# Reading a Flavin Reductase Surface, One Substitution at a Time

This flavin reductase, from Alcaligenaceae, sets a binder two chemical problems at once. Part of the site is greasy and wants to be covered; around it lie many arginines and lysines, which want negative partners, and a few acids, which do not. Both the structures and the shifts in binding described here are computed, not measured, and whether any of these designs really binds is unknown.

Target sequence: MLSSEEFKRCIGSFPTGVAVVTATAADGTPVGVTVSSLTSVSLTPPLILFCLDKHALSRQAFSGSRQFRVHVLAREQAGMAVRFAKRGVAKFAQPAAPQAGLEPPHLPDTHASMLCDTACEYDAGDHVILVGRVVAVESGGDADPLVYYRGRFGRFSGDAPASHA

Starting binder sequence: GDEEDEFFFFDDDSDEQMLFLLKSLLEFVLKDIKNPKDVIEILEEAVEILEDLQEEEAEDDDDKELREEIEESLELVERLREEYEEKLER

Backbone model:
Amino acid sequence: MLSSEEFKRCIGSFPTGVAVVTATAADGTPVGVTVSSLTSVSLTPPLILFCLDKHALSRQAFSGSRQFRVHVLAREQAGMAVRFAKRGVAKFAQPAAPQAGLEPPHLPDTHASMLCDTACEYDAGDHVILVGRVVAVESGGDADPLVYYRGRFGRFSGDAPASHA
Amino acid sequence: GDEEDEFFFFDDDSDEQMLFLLKSLLEFVLKDIKNPKDVIEILEEAVEILEDLQEEEAEDDDDKELREEIEESLELVERLREEYEEKLER
Repeated sequence: MLSSEEFKRCIGSFPTGVAVVTATAADGTPVGVTVSSLTSVSLTPPLILFCLDKHALSRQAFSGSRQFRVHVLAREQAGMAVRFAKRGVAKFAQPAAPQAGLEPPHLPDTHASMLCDTACEYDAGDHVILVGRVVAVESGGDADPLVYYRGRFGRFSGDAPASHA
Repeated sequence: GDEEDEFFFFDDDSDEQMLFLLKSLLEFVLKDIKNPKDVIEILEEAVEILEDLQEEEAEDDDDKELREEIEESLELVERLREEYEEKLER
């Protein structure tokens, strides 16, 4: 029998980026969640997926939403990563009235973002897999992305071939 | 020490996971973020998160060790924030 500790140790050896996924619930409430599970699925059509715990407070908002937005976090946004990993409230400014539109919240200054139409949802143990069709993209500047490896934040530092310039 | 690193899924809702992530955040910021204004901004986010945790844990009387760790973390983050703010004001 595989222990959760053995599994976590093994999967944690796979470095990932960090993303925050947002949606707007049917009642206008904004939601967001930090994930390390962003994965490309298809080029034609352009599809991605992420995984969401069935018991997350935002689960019903994501399952009921026609769209979500994926934000690939920049190195300087590790604080945002932790904030959106926290369960509960206070992830967004509390508006007196939620915006009536159902577009997913757009978090500024991220490394990249993708607006997605929700395509399908699959049951996968204690998570669901949410697949989105990418309908719009935004690229940030040249800032480094945030990296997550073995439970620690890091940054990408590519090999620097500047000696050839 | 010689403790092995722990991996947590970001959507694990435990307060223990949140404190681990906050420690990882502080280590990363102090080591890798050079701009003092960026450091202050991230420390302010850490304060907000710790204050939310403190408020939530005030409703749960059974976890004294967790409450003490939250208080110690908040005190540390506030001292670091004040230190960086003083450097900017000079």

The binder is a small protein: a leading loop, a first helix from about Met18 to Asp32, and a second helix that begins near Asp38. Each variant is built on the best design so far, and its substitutions are kept only if it is predicted to do better.

## The leading loop and the first helix

Problem: In the binder, Asp12 grazes the target's Lys8, Leu21 packs against Val82, and the Ser24 side chain hydrogen-bonds to the backbone of Gly151. Would isoleucine in place of Asp12, histidine in place of Leu21 and glycine in place of Ser24 strengthen how the binder grips the target?

Solution: No, the grip is predicted to weaken. Ile12 packs on the target's Ala85, but His21 only brushes Val82 and Tyr148, and Gly24 holds nothing steadily. Polar histidine probably suits greasy Val82 less well, though the three changes can't be separated.

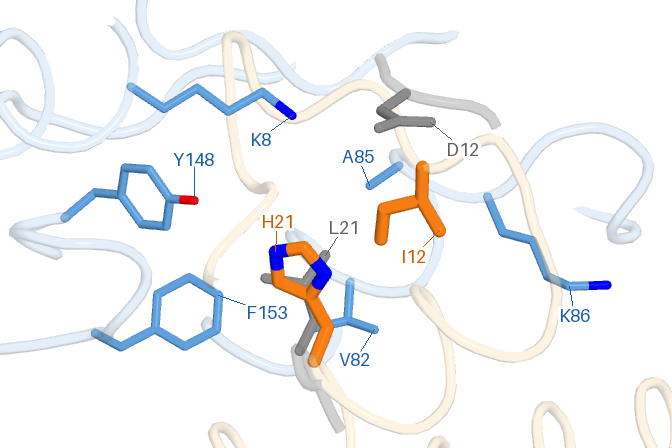
Histidine in place of Leu21 and isoleucine in place of Asp12, near the target's Lys8, Val82, Ala85, Lys86, Tyr148 and Phe153 (old side chains gray, new ones orange, target blue). These views use one predicted model apiece and draw its polar contacts as dashes; the text counts only contacts that most of the models share.

Problem: Asp5 forms a salt bridge with the target's Arg152. Asp11 hydrogen-bonds through its side chain to His127 and the backbone of Asp53, despite Asp53's like charge. Phe20 packs on Gly151. Would it be possible for you to tell me how binding shifts, if at all, with glutamate in place of Asp5 and Asp11, and valine in place of Phe20?

Solution: It isn't predicted to shift. Yet Glu5 now lies near the target's own Glu5, Glu11 only skims Asp53, and Val20 has no lasting contact. The contacts don't explain why these losses cost nothing.

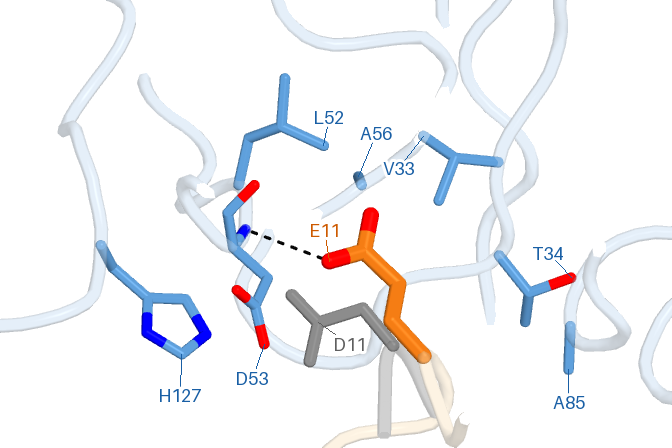
Glutamate in place of Asp11, near the target's Val33, Thr34, Leu52, Asp53, Ala56, Ala85 and His127.

Problem: Phe28 packs against the target's Arg75, Ala78, Leu146, Phe153 and Gly154. Does tyrosine in place of Phe28 compromise binding relative to the best design so far?

Solution: No, it is predicted to match it. Tyr28 keeps every one of those contacts, and its side chain adds a hydrogen bond to the backbone of Arg75. The retained aromatic ring probably accounts for the steadiness.

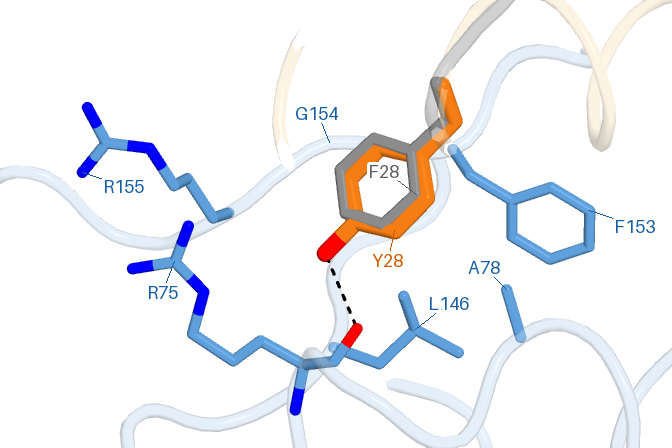
Tyrosine in place of Phe28, near the target's Arg75, Ala78, Leu146, Phe153, Gly154 and Arg155.

Problem: Glu4 has no steady partner, Phe7 packs on the target's Lys8, Ile11, Gly12 and Tyr148, and Phe28 sits as before. Predict the consequence of tryptophan in place of both Glu4 and Phe7, with lysine in place of Phe28, for target engagement.

Solution: Probably much weaker engagement. The model finds no placement it can trust, so there are no new contacts to read. Lysine's positive charge is likely a poor fit beside Arg75 and the greasy residues there, but the tryptophans may share the blame.

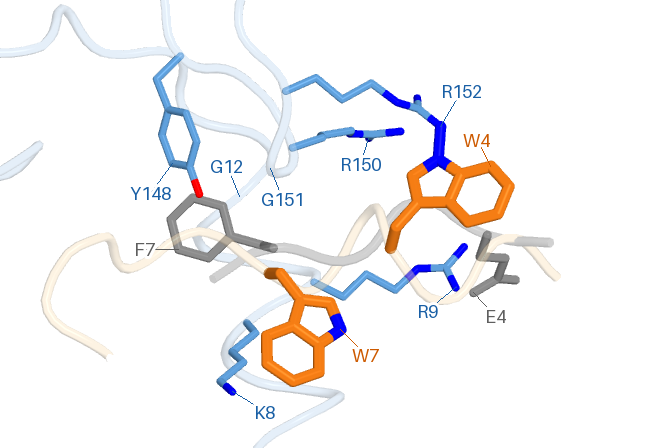
Tryptophan in place of Phe7 and Glu4, near the target's Lys8, Arg9, Gly12, Tyr148, Arg150, Gly151 and Arg152.

Problem: Glu6 skims the target's Arg150 and Gly151, while Phe7 makes the contacts just described. Would leucine in place of Glu6 and proline in place of Phe7 help or hurt the interaction with the target?

Solution: Neither, by prediction. Leu6 merely grazes Lys8 and Pro7 has no firm contact. Phe8 now packs on Lys8 but gives up its backbone hydrogen bond to Tyr148. Perhaps that new packing offsets part of what Phe7 gave.

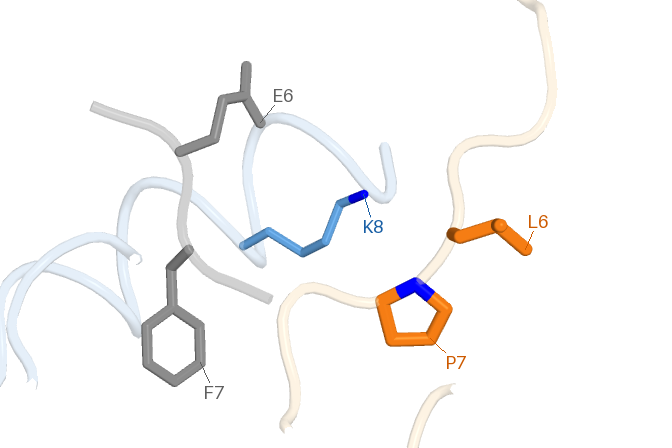
Proline in place of Phe7 and leucine in place of Glu6, near the target's Lys8, with the old binder laid onto the new pose.

Problem: Leu25 packs on the target's Ala78, Gly79, Val82 and Phe153. Would leucine in place of Phe7 and valine in place of Leu25 strengthen the binder's grip?

Solution: No, a weaker grip is predicted. Leu7 only touches Tyr148 and Gly151 in passing, and Val25 loses Gly79. Smaller side chains probably cover less here, but which one matters more is unresolved.

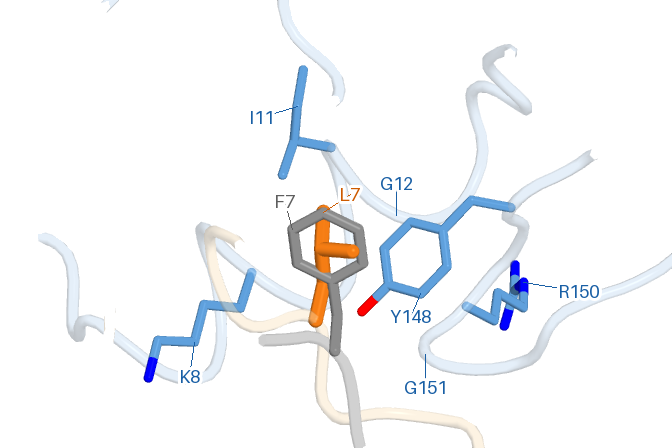
Leucine in place of Phe7, near the target's Lys8, Ile11, Gly12, Tyr148, Arg150 and Gly151.

Problem: Asp5 pairs with the target's Arg152, and Phe28 fills its greasy spot. How would binding shift, if at all, with glutamate in place of Asp5 and tyrosine in place of Phe28?

Solution: No shift is predicted. Glu5 forms its salt bridge with Arg9 instead, and Tyr28 bonds to the backbone of Arg75 while still packing on Ala78, Leu146, Phe153 and Gly154. Charge and aromatic ring both survive, which likely explains the tie.

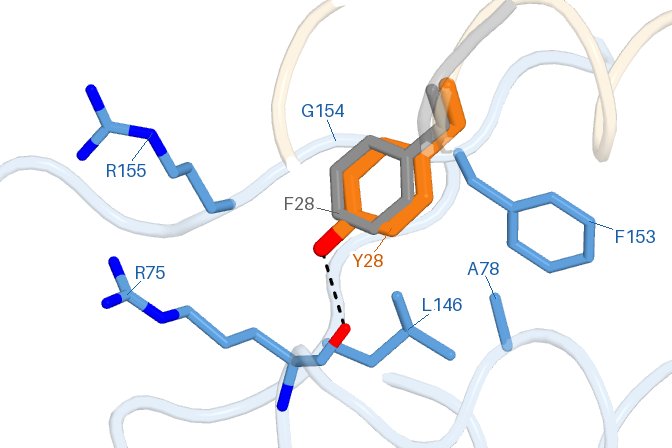
Tyrosine in place of Phe28, near the target's Arg75, Ala78, Leu146, Phe153, Gly154 and Arg155.

## The second helix and the loop's aromatic stretch

Problem: Glu4 has no steady contact, and Asp52, on the second helix, just reaches the target's Lys86 and Val89. Does aspartate in place of Glu4, with glutamate in place of Asp52, compromise binding?

Solution: No, it's a predicted improvement, and both substitutions are kept. Glu52 forms salt bridges with Arg83 and Lys86 and packs on Val89, while Asp4 still touches nothing firmly. The longer acid probably reaches its partners better, though the pair was not split.

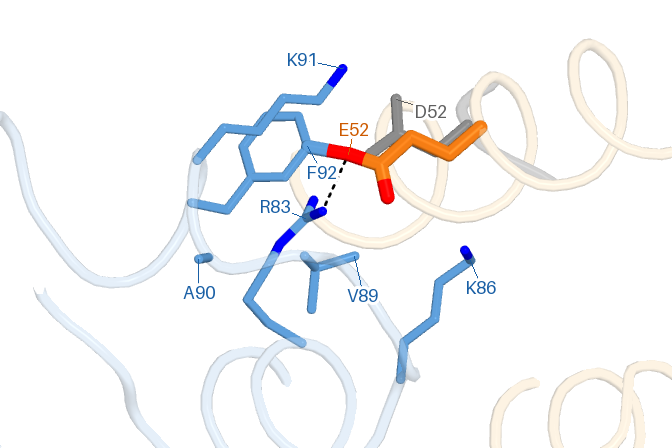
Glutamate in place of Asp52, near the target's Arg83, Lys86, Val89, Ala90, Lys91 and Phe92.

Problem: Glu6 now shares a backbone-to-backbone hydrogen bond with the target's Gly151. Phe7 packs on Lys8, Ile11, Gly12 and Tyr148; Phe10 covers Val18, Thr34, Val35, Ser36, Ala85, Tyr148 and Phe153. Predict the consequence of tyrosine in place of Glu6, proline in place of Phe7 and leucine in place of Phe10.

Solution: Probably stronger engagement, and all three are kept. The Tyr6 side chain hydrogen-bonds to the backbone of Lys8 and packs on Arg150 and Gly151. Pro7 makes a backbone hydrogen bond to Tyr148, and Leu10 keeps only Thr34 and Tyr148. Tyrosine's mix of ring and polar group may help, but no single change can be credited.

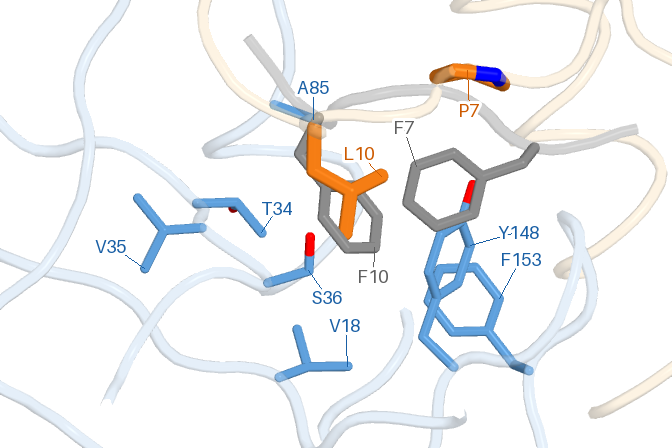
Leucine in place of Phe10 and proline in place of Phe7, near the target's Val18, Thr34, Val35, Ser36, Ala85, Tyr148 and Phe153.

Problem: On the second helix, Asp38 lies near the like-charged Glu76 of the target, and Glu48 forms a salt bridge with Arg83. Would glutamate in place of Asp38 and valine in place of Glu48 help or hurt?

Solution: Hurt, and badly, according to the prediction. Glu38 barely meets Glu76, and Val48 finds no stable partner. Uncharged valine can't pair with Arg83, a likely part of the loss, though the two changes came together.

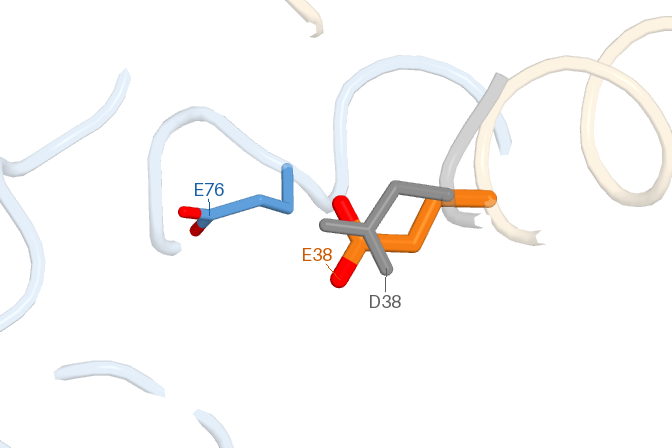
Glutamate in place of Asp38, near the target's Glu76.

Problem: Leu21 packs on the target's Val82, Tyr148 and Phe153; Glu45 packs on Gly79 and pairs with Arg83; Glu52 now only skims Arg83 and Lys86. Would tyrosine in place of Leu21, arginine in place of Glu45 and methionine in place of Glu52 strengthen the grip?

Solution: No, a far weaker grip is predicted, with no pose reliable enough to interpret. Arginine at 45 would set positive charge against Arg83, a probable contributor that this variant can't isolate.

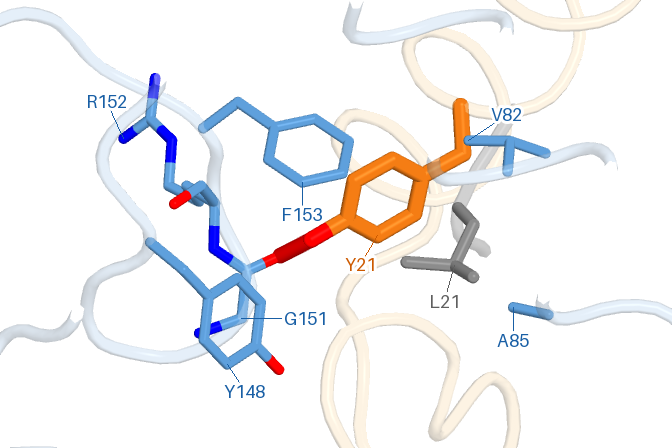
Tyrosine in place of Leu21, near the target's Val82, Ala85, Tyr148, Gly151, Arg152 and Phe153.

## The loop beside the target's strands

Problem: Asp13 packs on the target's Ala85 and shares backbone-to-backbone hydrogen bonds with Ala85 and Arg87. How would binding shift, if at all, with leucine in place of Asp13?

Solution: Upward, by prediction, and the substitution is kept. Leu13 holds the same contacts, and Asp11 gains a backbone-to-backbone bond with Thr34. A greasy side chain probably suits Ala85 better than a charged one.

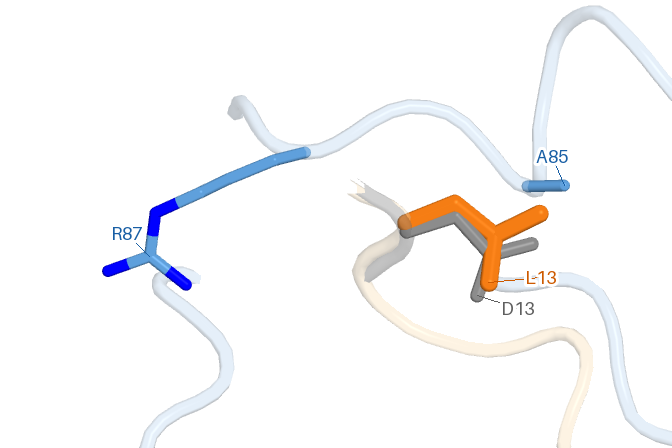
Leucine in place of Asp13, near the target's Ala85 and Arg87.

Problem: Asp11 now bonds backbone-to-backbone with the target's Thr34, packs on Leu52 and Asp53, and hydrogen-bonds through its side chain to His127 and the backbone of Asp53. Lys34 touches nothing steadily. Does glutamate in place of Asp11, with aspartate in place of Lys34, compromise binding?

Solution: No, it is expected to match the best design so far. Glu11 retains all of these contacts and adds Val33; Asp34 remains without a partner. Keeping the acid probably keeps the bonds.

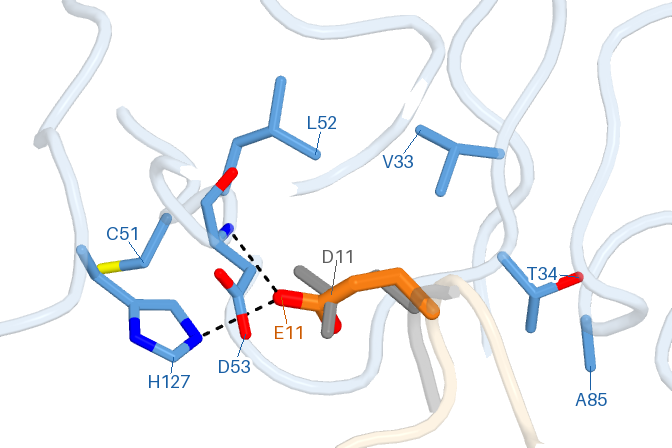
Glutamate in place of Asp11, near the target's Val33, Thr34, Cys51, Leu52, Asp53, Ala85 and His127.

Problem: Asp5 now does little more than graze the target's Lys8. Predict the consequence of glutamate in place of Asp5.

Solution: Probably no change in engagement. Glu5 grazes Lys8 in the same way, and its charge is the same.

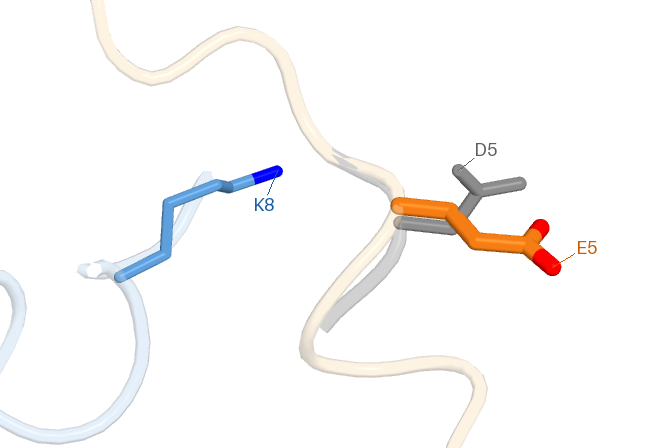
Glutamate in place of Asp5, near the target's Lys8.

Problem: Asp11 keeps its bonds to the target's Thr34, Asp53 and His127, Leu21 packs on Val82, Tyr148 and Phe153, and Leu25 on Ala78, Gly79 and Val82. Would phenylalanine in place of Asp11 and Leu21, with tyrosine in place of Leu25, help or hurt?

Solution: Hurt, by a wide predicted margin. Phe11 packs on Val33, Val35, Leu52 and Asp53 but loses every hydrogen bond. Phe21 holds its old contacts, and Tyr25 adds Phe153. Phenylalanine's side chain can't hydrogen-bond as an acid does, which may explain part of the drop.

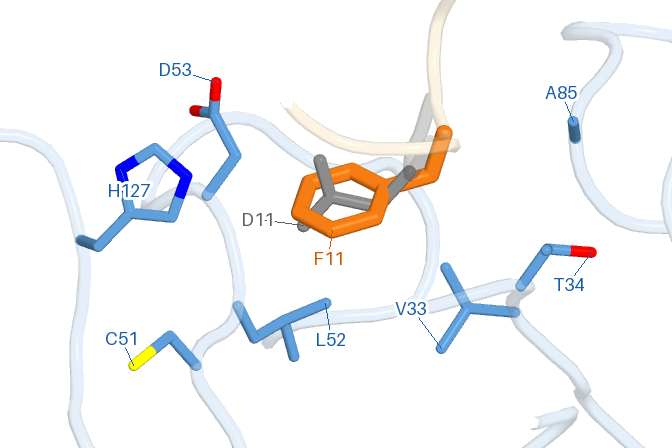
Phenylalanine in place of Asp11, near the target's Val33, Thr34, Cys51, Leu52, Asp53, Ala85 and His127.

Problem: Asp11 sits as before, and Glu48 pairs with the target's Arg83. Would glutamate in place of Asp11 and serine in place of Glu48 strengthen the grip?

Solution: No, binding is predicted to stay roughly where it was. Glu11 keeps its bonds and adds Val33. Ser48 hydrogen-bonds to Arg83, and the binder's Glu45 gains a salt bridge with that same arginine, which may make up for the lost charge.

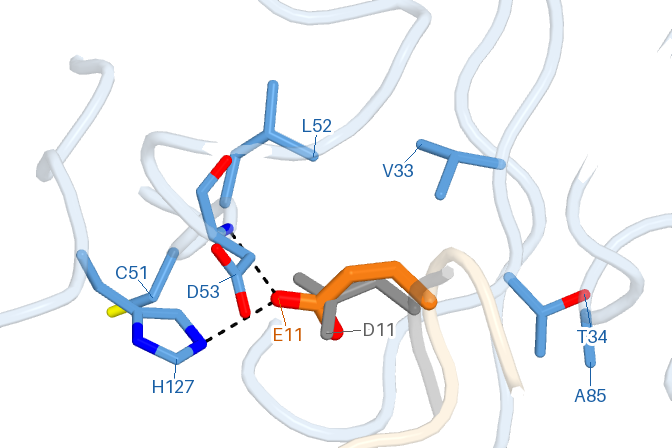
Glutamate in place of Asp11, near the target's Val33, Thr34, Cys51, Leu52, Asp53, Ala85 and His127.

Problem: Asp2, near the start of the loop, has no steady contact with the target. How would binding shift, if at all, with asparagine in place of Asp2?

Solution: No shift is predicted. Asn2 has no steady contact either, so there is probably little here to gain or lose.

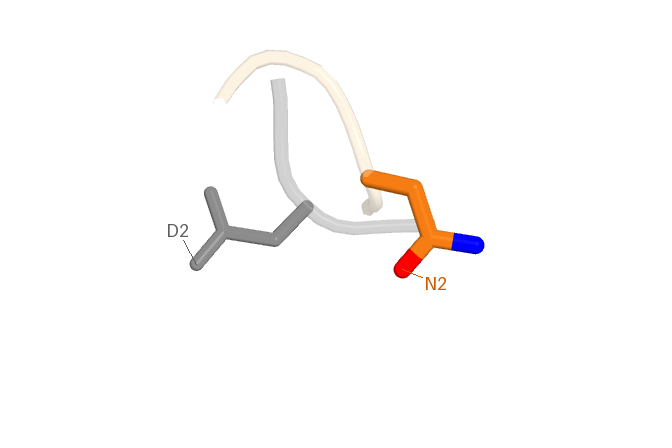
Asparagine in place of Asp2, with no target residue close enough to be drawn.

Problem: Asp11 and Phe28 hold their usual contacts, and Glu56, on the second helix, forms a salt bridge with the target's Lys86. Does glutamate in place of Asp11, serine in place of Phe28 and isoleucine in place of Glu56 compromise binding?

Solution: Yes, it is predicted to. Glu11 keeps its side-chain bonds but loses Thr34 and Leu52; Ser28 has only a hydrogen bond to Arg75; Ile56 just brushes Lys86. Small serine probably leaves the greasy spot uncovered, though Ile56 may also contribute.

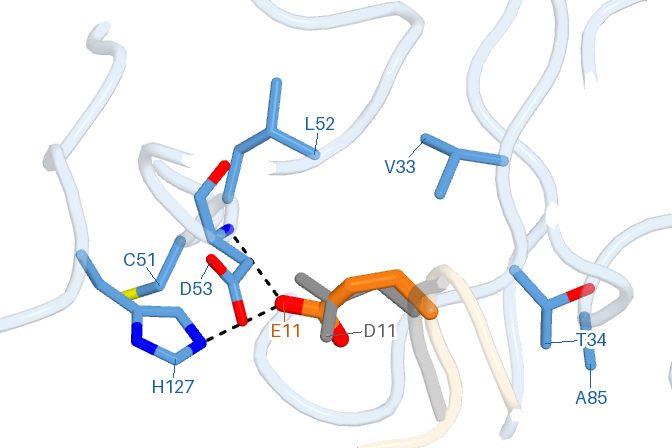
Glutamate in place of Asp11, near the target's Val33, Thr34, Cys51, Leu52, Asp53, Ala85 and His127.

## The whole interface

The overall best is the variant that brought in Leu13, which also carries Asp4, Tyr6, Pro7, Leu10 and Glu52. It is predicted to bind far better than the starting design.

Final binder sequence: GDEDDYPFFLDDLSDEQMLFLLKSLLEFVLKDIKNPKDVIEILEEAVEILEELQEEEAEDDDDKELREEIEESLELVERLREEYEEKLER

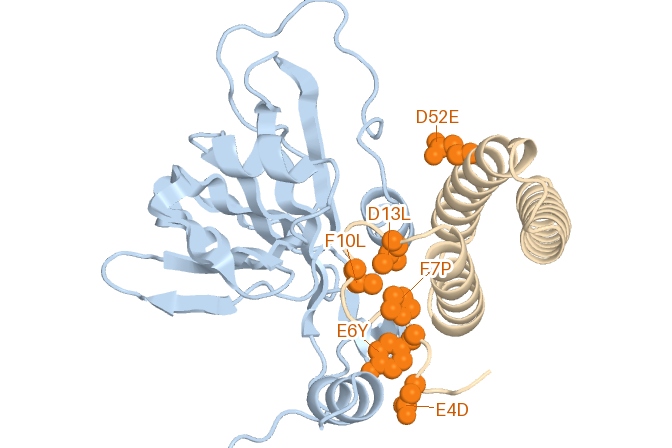
The whole final complex, target pale blue and binder pale orange, with side chains that differ from the start shown as orange spheres.

## What this target wants from a binder

The predictions favor a large aromatic at position 28, where phenylalanine and tyrosine do equally well; lysine and serine appear only in losing groups. They favor leucine at 21 and 25, since every replacement tried there sits in a weaker variant, though never alone.

At 11 they favor an acid, aspartate or glutamate, to bond with the target's Asp53 backbone and His127. Leucine at 13, beside Ala85, is the one gain traced to a single substitution. Tyr6, Pro7 and Leu10 are favored as a set.

Along the second helix, acids at 45, 48, 52 and 56 suit the target's Arg83 and Lys86. Serine at 48 is tolerated alongside Glu11, but a positive or greasy residue along this row is best avoided: each one tried came in a losing group. Positions 2 and 34 seem to matter little, and at 5 either acid will do.